# A nanobody against an ArnR1-like winged helix-turn-helix protein

The target is an ArnR1-like winged helix-turn-helix domain-containing protein from *Sulfolobus acidocaldarius*. All structures and binding changes here are computed, and none has been confirmed by measurement.

Target: MRRKKRSSIQIVISILEGCRSGVKKTKLLYVTNLSSRPFYKYMKVLEESGLIYFEPSTREYILAPKGRNVLEKSKRYLELLEQLDKIRPDITDLIDRVKEDKRKGK

Starting nanobody: QVQLQESGGGLVQPGGSLRLSCAASGSISSIDATGWYRQVPGKERELVATIEDDGDKLFADSARGRFTISRGNAKNTVYLQMNNLKPEDTAVYYCWSMTESPPSPDTWGQGTQVTVSS

Numbering is sequential along each chain, with no antibody scheme. The binder's CDR1 and CDR2 face a basic patch formed by target Lys24, Lys25 and Arg59. Framework and CDR2 side chains lie against target Tyr30, while CDR3 reaches target Leu29, Ser36 and Tyr40. Each variant is built on the best design so far, called the reference.

## The acidic contacts and the Tyr30 face

The first variant is D32P + A33E + L58Q + D106T. Binder Asp32 pairs with target Lys25, Ala33 grazes Thr26, Leu58 rests on Lys27 and Tyr30, and Asp106 hydrogen-bonds to Ser36. The set appears strongly detrimental to predicted binding. No reliable pose emerges, perhaps because polar and hydrophobic contacts are disturbed together.

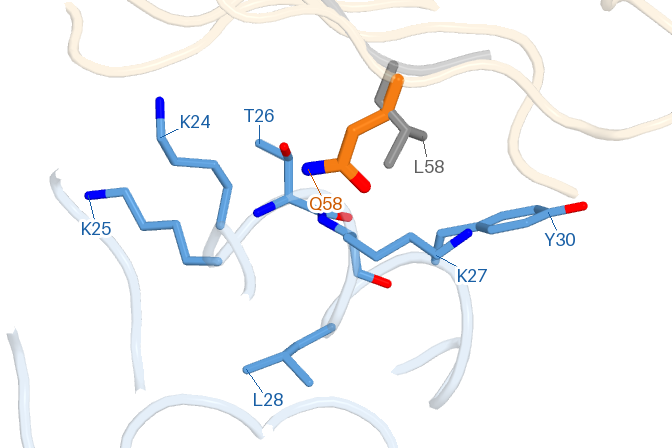
L58Q overlaid on the reference pose near target Lys27 and Tyr30, with the old side chain gray, the new one orange and the target blue. The close-ups each come from a single predicted structure, whose polar contacts are dashed; some don't hold up in repeat predictions, and the text doesn't count them.

Consider T50S + L58V + E100P + P103V. Besides Leu58, this alters Thr50, on target Thr26; Glu100, skimming target Tyr40; and Pro103, which has no steady partner. Predicted affinity falls sharply. The placement is uncertain; smaller side chains and a relocated proline could both contribute.

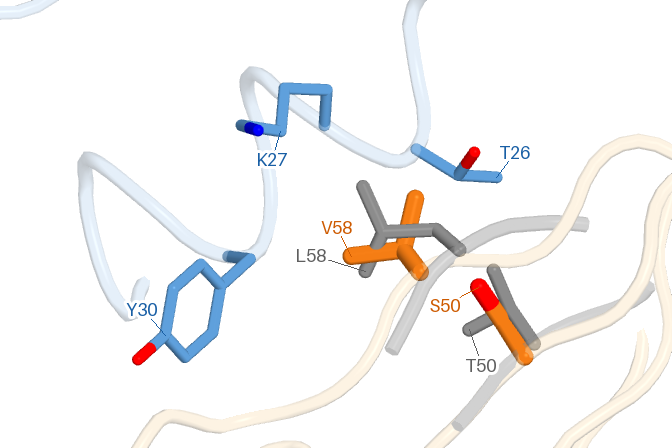
L58V and T50S beside target Thr26, Lys27 and Tyr30.

D32E + T50A + S101P + D106T revisits the contacts with target Lys25, Thr26 and Ser36, and changes the noncontacting Ser101. In the model it badly underperforms the reference. No dependable complex forms, so preserving the charge at binder position 32 is not enough here.

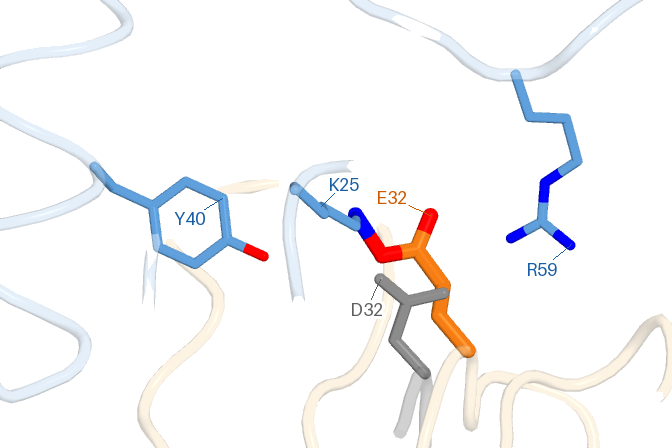
D32E with target Lys25, Tyr40 and Arg59.

D32E + D54Y + S101T + D106N also replaces binder Asp54, which pairs with target Lys24 and Arg59. It appears very harmful to computed binding. The pose is unresolved, possibly because acidic partners for the target are lost.

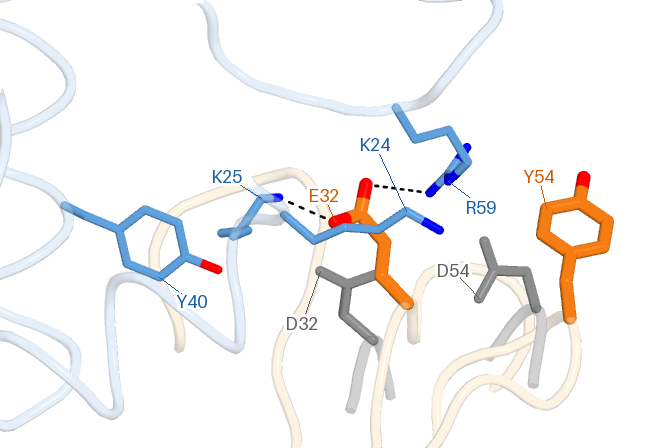
D32E and D54Y among target Lys24, Lys25, Tyr40 and Arg59.

Take L58Y alone, replacing the leucine on target Lys27 and Tyr30. Predicted affinity is greatly lowered. With no trustworthy pose to inspect, the cause is unclear.

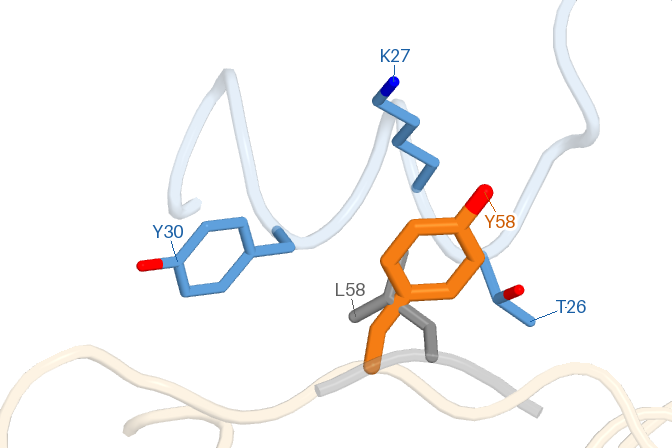
L58Y facing target Thr26, Lys27 and Tyr30.

A33I + E52D + L58Y + E100R combines that swap with changes to Ala33, Glu100 and Glu52, which touches target Lys24 and hydrogen-bonds to Thr26. The variant is predicted to outperform the reference and replaces it.

Binder Ile33 now packs against target Lys25 and Leu29, Asp52 against Lys25 and Thr26, and Tyr58 across Thr26, Lys27 and Tyr30. Arg100 only brushes target Tyr40. Binder Asp32 gains a hydrogen bond to Tyr40, and Asp56 gains a salt bridge to Arg59 as Asp54 loses its bridge to Lys24. Added hydrophobic surface may help, and Tyr58 evidently depends on its companions, but no single swap can take the credit.

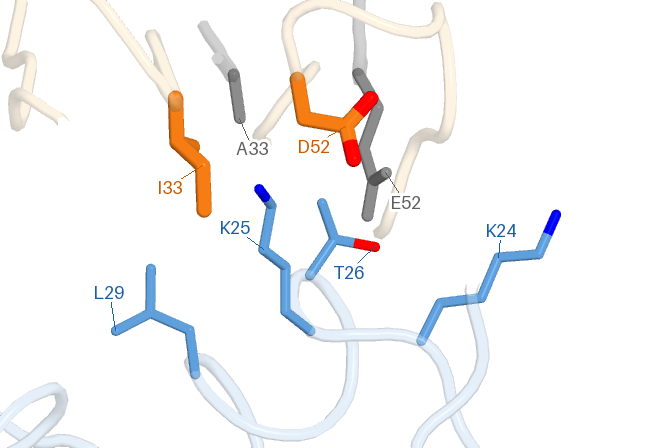
E52D and A33I near target Lys24, Lys25, Thr26 and Leu29.

## CDR2 and the CDR3 contact with Ser36

K57I + Y58L + P103S + S104G restores leucine at binder position 58. Lys57 grazes target Thr26, Pro103 rests on Arg37, and the Ser104 backbone bonds to Ser36. The set appears strongly detrimental to modelled binding. No convincing pose remains; serine and glycine may leave CDR3 too flexible.

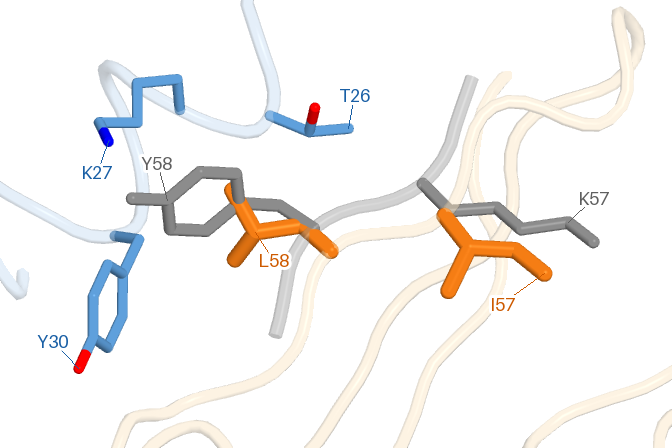
Y58L and K57I by target Thr26, Lys27 and Tyr30.

Consider I28T + Y58L + P103Y + S104A, which revisits three of those positions plus binder Ile28, a residue without steady contact. Predicted affinity drops steeply. Leu58 keeps the tyrosine's partners, but Tyr103 hardly reaches the target, the backbone bond at 104 disappears, and Ile33 leaves target Leu29. The loosening seems spread across the interface.

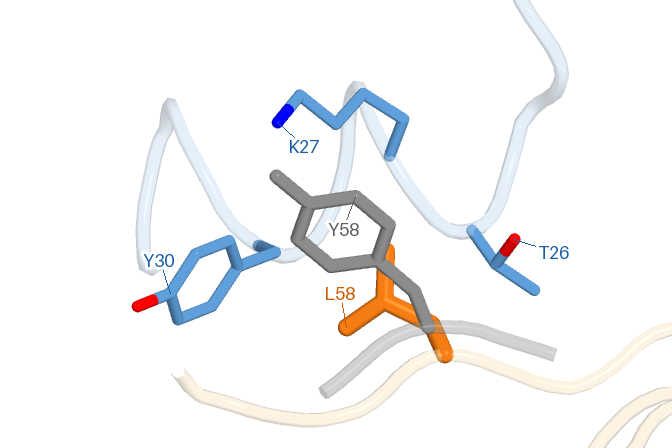
Y58L against target Thr26, Lys27 and Tyr30.

T99V exchanges a hydroxyl for a methyl on a binder residue that only skims target Tyr40. It outperforms the reference in the prediction and is carried forward. Valine itself makes little contact, but binder Arg100 now packs on target Tyr40 and Pro105 on Arg37, suggesting an indirect effect on loop shape.

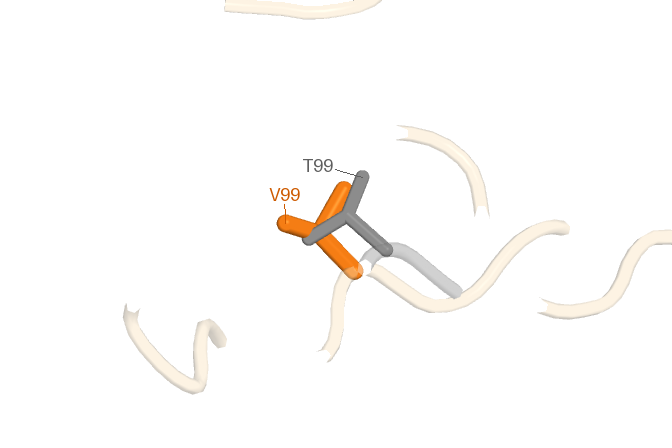
T99V, with no target residue near enough to draw.

## The basic patch

D32P + D56S + S104I + D106Y alters binder Asp32, on target Lys25 and Tyr40; Asp56, bridging Lys24 and Arg59; and Ser104 and Asp106, both bonded to Ser36. It appears severely detrimental to predicted binding. The pose becomes unreliable, plausibly through lost charge complementarity.

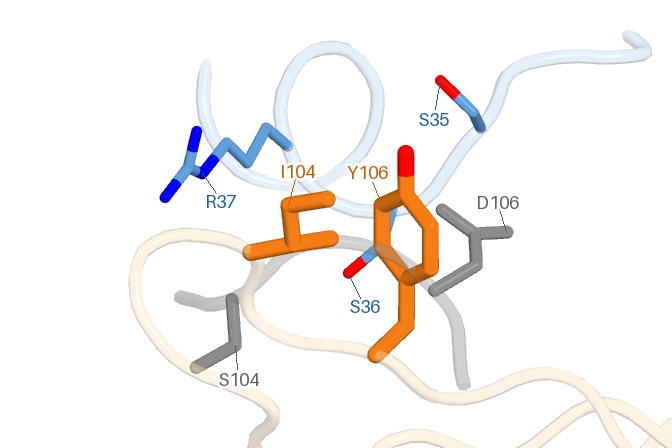
D106Y and S104I overlaid on the reference pose near target Ser35, Ser36 and Arg37.

D56Y alone tests the aspartate between target Lys24 and Arg59. Computed affinity is much lower. No credible pose is found. Tyrosine cannot form those salt bridges, although its bulk may also matter.

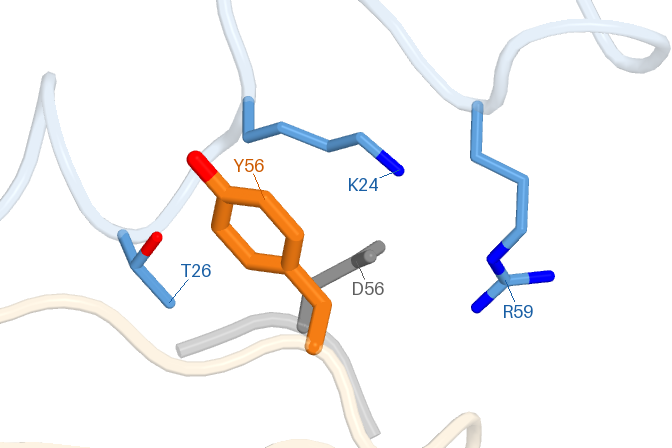
D56Y with target Lys24, Thr26 and Arg59.

D52N + D54Q + Y58R + S104T neutralizes binder Asp52, on target Lys25 and Thr26, and Asp54, on Arg59, while replacing Tyr58 and Ser104. It is predicted to fall far behind the reference. The binder has no clear placement; removing acids and adding arginine probably suits this basic surface poorly.

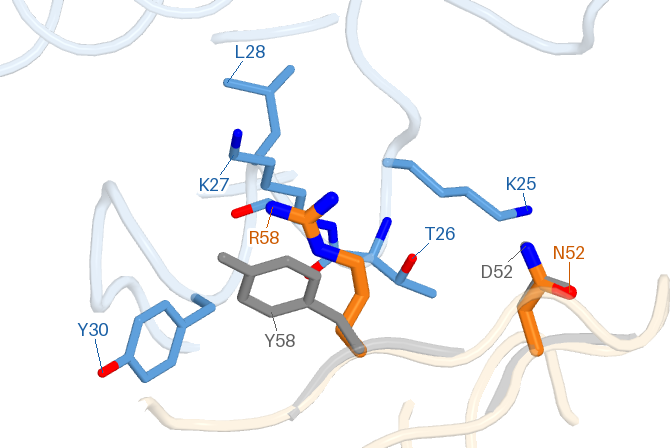
Y58R and D52N overlaid on the reference pose near target Lys25, Thr26, Lys27 and Tyr30.

## The CDR3 tip and its surroundings

Next comes K57I + R100H + P103D + S104A. Binder Arg100 lies on target Tyr40, near the like-charged Lys25; Lys57 and Pro103 touch only lightly, and Ser104 bonds to Ser36. The set appears detrimental to predicted binding. His100 makes little contact with Tyr40 and Ala104 loses the bond, which may outweigh any relief of repulsion.

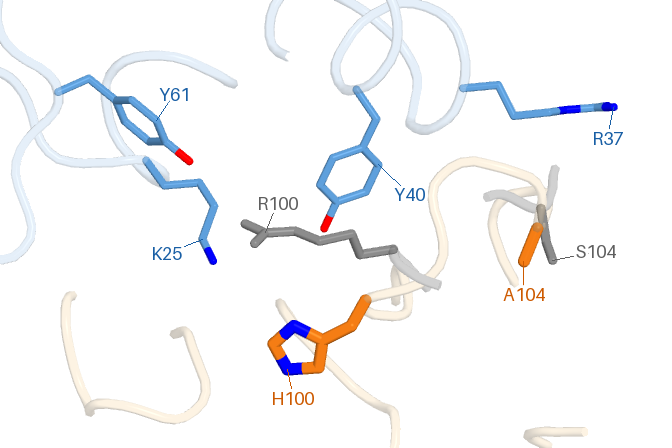
R100H and S104A with target Lys25, Arg37 and Tyr40.

Consider S104A alone, at the residue whose backbone bonds to target Ser36. Predicted affinity is lowered. That bond goes, as does binder Arg100's packing on target Tyr40. Alanine has the same backbone groups, so a shift in the loop is the likely cause.

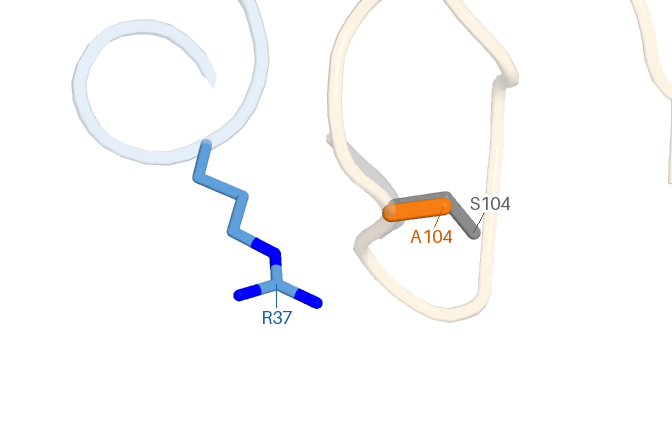
S104A near target Arg37.

D53S + D54L + W96K + S104A adds three swaps to that one. Binder Asp53 has no steady partner, Asp54 rests on target Arg59, and Trp96 on Leu29. This variant is predicted to outperform the reference and takes its place.

Leu54 still packs on target Arg59, so that contact needs no charge. Lys96 skims target Leu34 and Ser35, while binder Leu47 gains contact with Leu29. Ala104 keeps the backbone bond here, suggesting that its surroundings decide whether the bond forms. The contacts do not reveal which swap drives the gain.

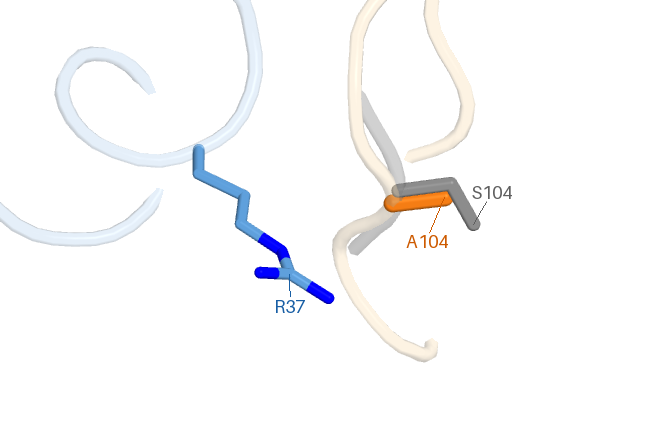
S104A beside target Arg37.

K57L + Y58L + R100P + P103D changes the lightly touching Lys57, Tyr58 on target Tyr30, Arg100 on Tyr40, and Pro103 on Arg37 and Tyr40. It appears unfavorable for modelled binding. Leu58 and Pro100 keep their packing partners, but Asp103 scarcely reaches Arg37 despite their opposite charges. Binder Leu47 leaves target Leu29 and Met98 leaves Phe39, so reduced packing may explain the decline.

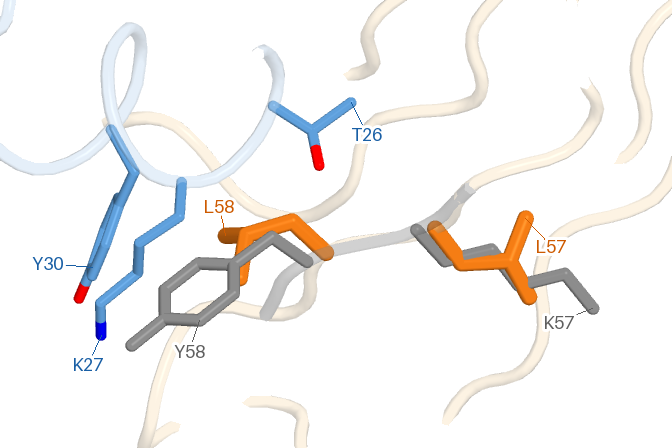
Y58L and K57L near target Thr26, Lys27 and Tyr30.

Consider T50S + D52E + Y58W + P103R. Binder Thr50 grazes target Thr26 and Leu29, Asp52 contacts Lys25 and Thr26, and Tyr58 and Pro103 sit as before. Predicted affinity is lowered. Glu52 gains a salt bridge to Lys25 but leaves Thr26, and Trp58 keeps the same partners. Arg103 barely engages the target, and binder Ala60 loses target Tyr30. The new ion pair apparently cannot repay the lost packing.

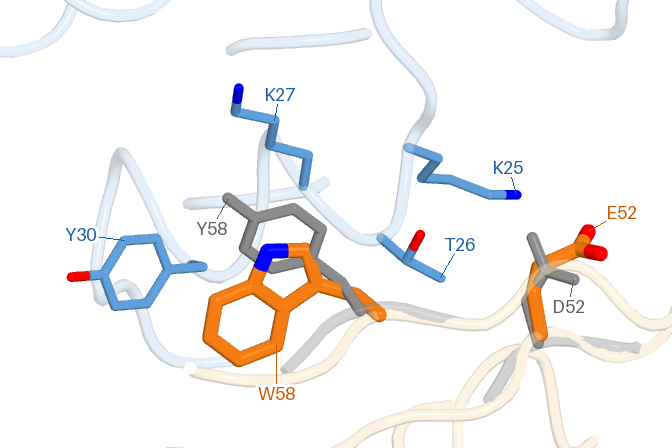
Y58W and D52E with target Lys25, Thr26, Lys27 and Tyr30.

## What the target wants

The best design carries A33I + E52D + D53S + D54L + L58Y + W96K + T99V + E100R + S104A. Its modelled interface is confident, and it is predicted to bind far better than the start.

Final nanobody: QVQLQESGGGLVQPGGSLRLSCAASGSISSIDITGWYRQVPGKERELVATIDSLGDKYFADSARGRFTISRGNAKNTVYLQMNNLKPEDTAVYYCKSMVRSPPAPDTWGQGTQVTVSS

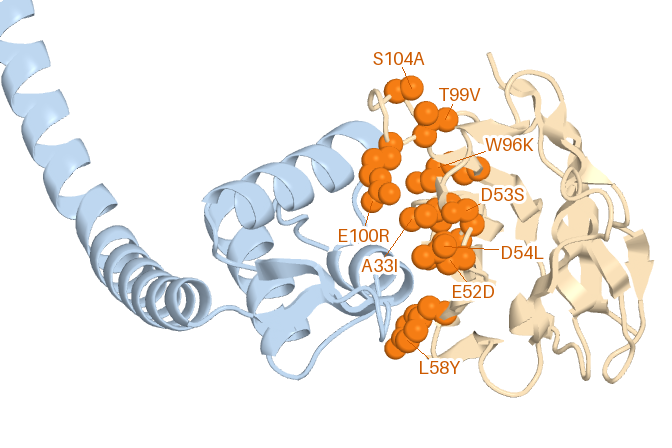
The final complex, target pale blue and binder pale orange, with side chains changed from the start as orange spheres.

The predictions favor acids placed against the target's basic patch: binder Asp56 between Lys24 and Arg59, and Asp32 by Lys25 and Tyr40, with the short Asp52 on Lys25 and Thr26. Position 54 can be hydrophobic. They also favor hydrophobic cover for target Leu29, Tyr30 and Phe39, supplied by binder Ile33, Leu47, Ala60, Met98 and, given suitable neighbors, Tyr58.

In CDR3, the models favor Val99 and a loop that lays Arg100 and Pro103 on target Tyr40, sets Pro103 and Pro105 against Arg37, and hydrogen-bonds to Ser36 through Asp106 and the backbone of a small residue at 104.

They argue against tyrosine at binder position 56 and against replacing Asp32, Pro103 or Asp106, though those three were changed only alongside other swaps. Above all, they caution against judging a swap out of context: L58Y and S104A each lower predicted affinity alone, yet both belong to the best design.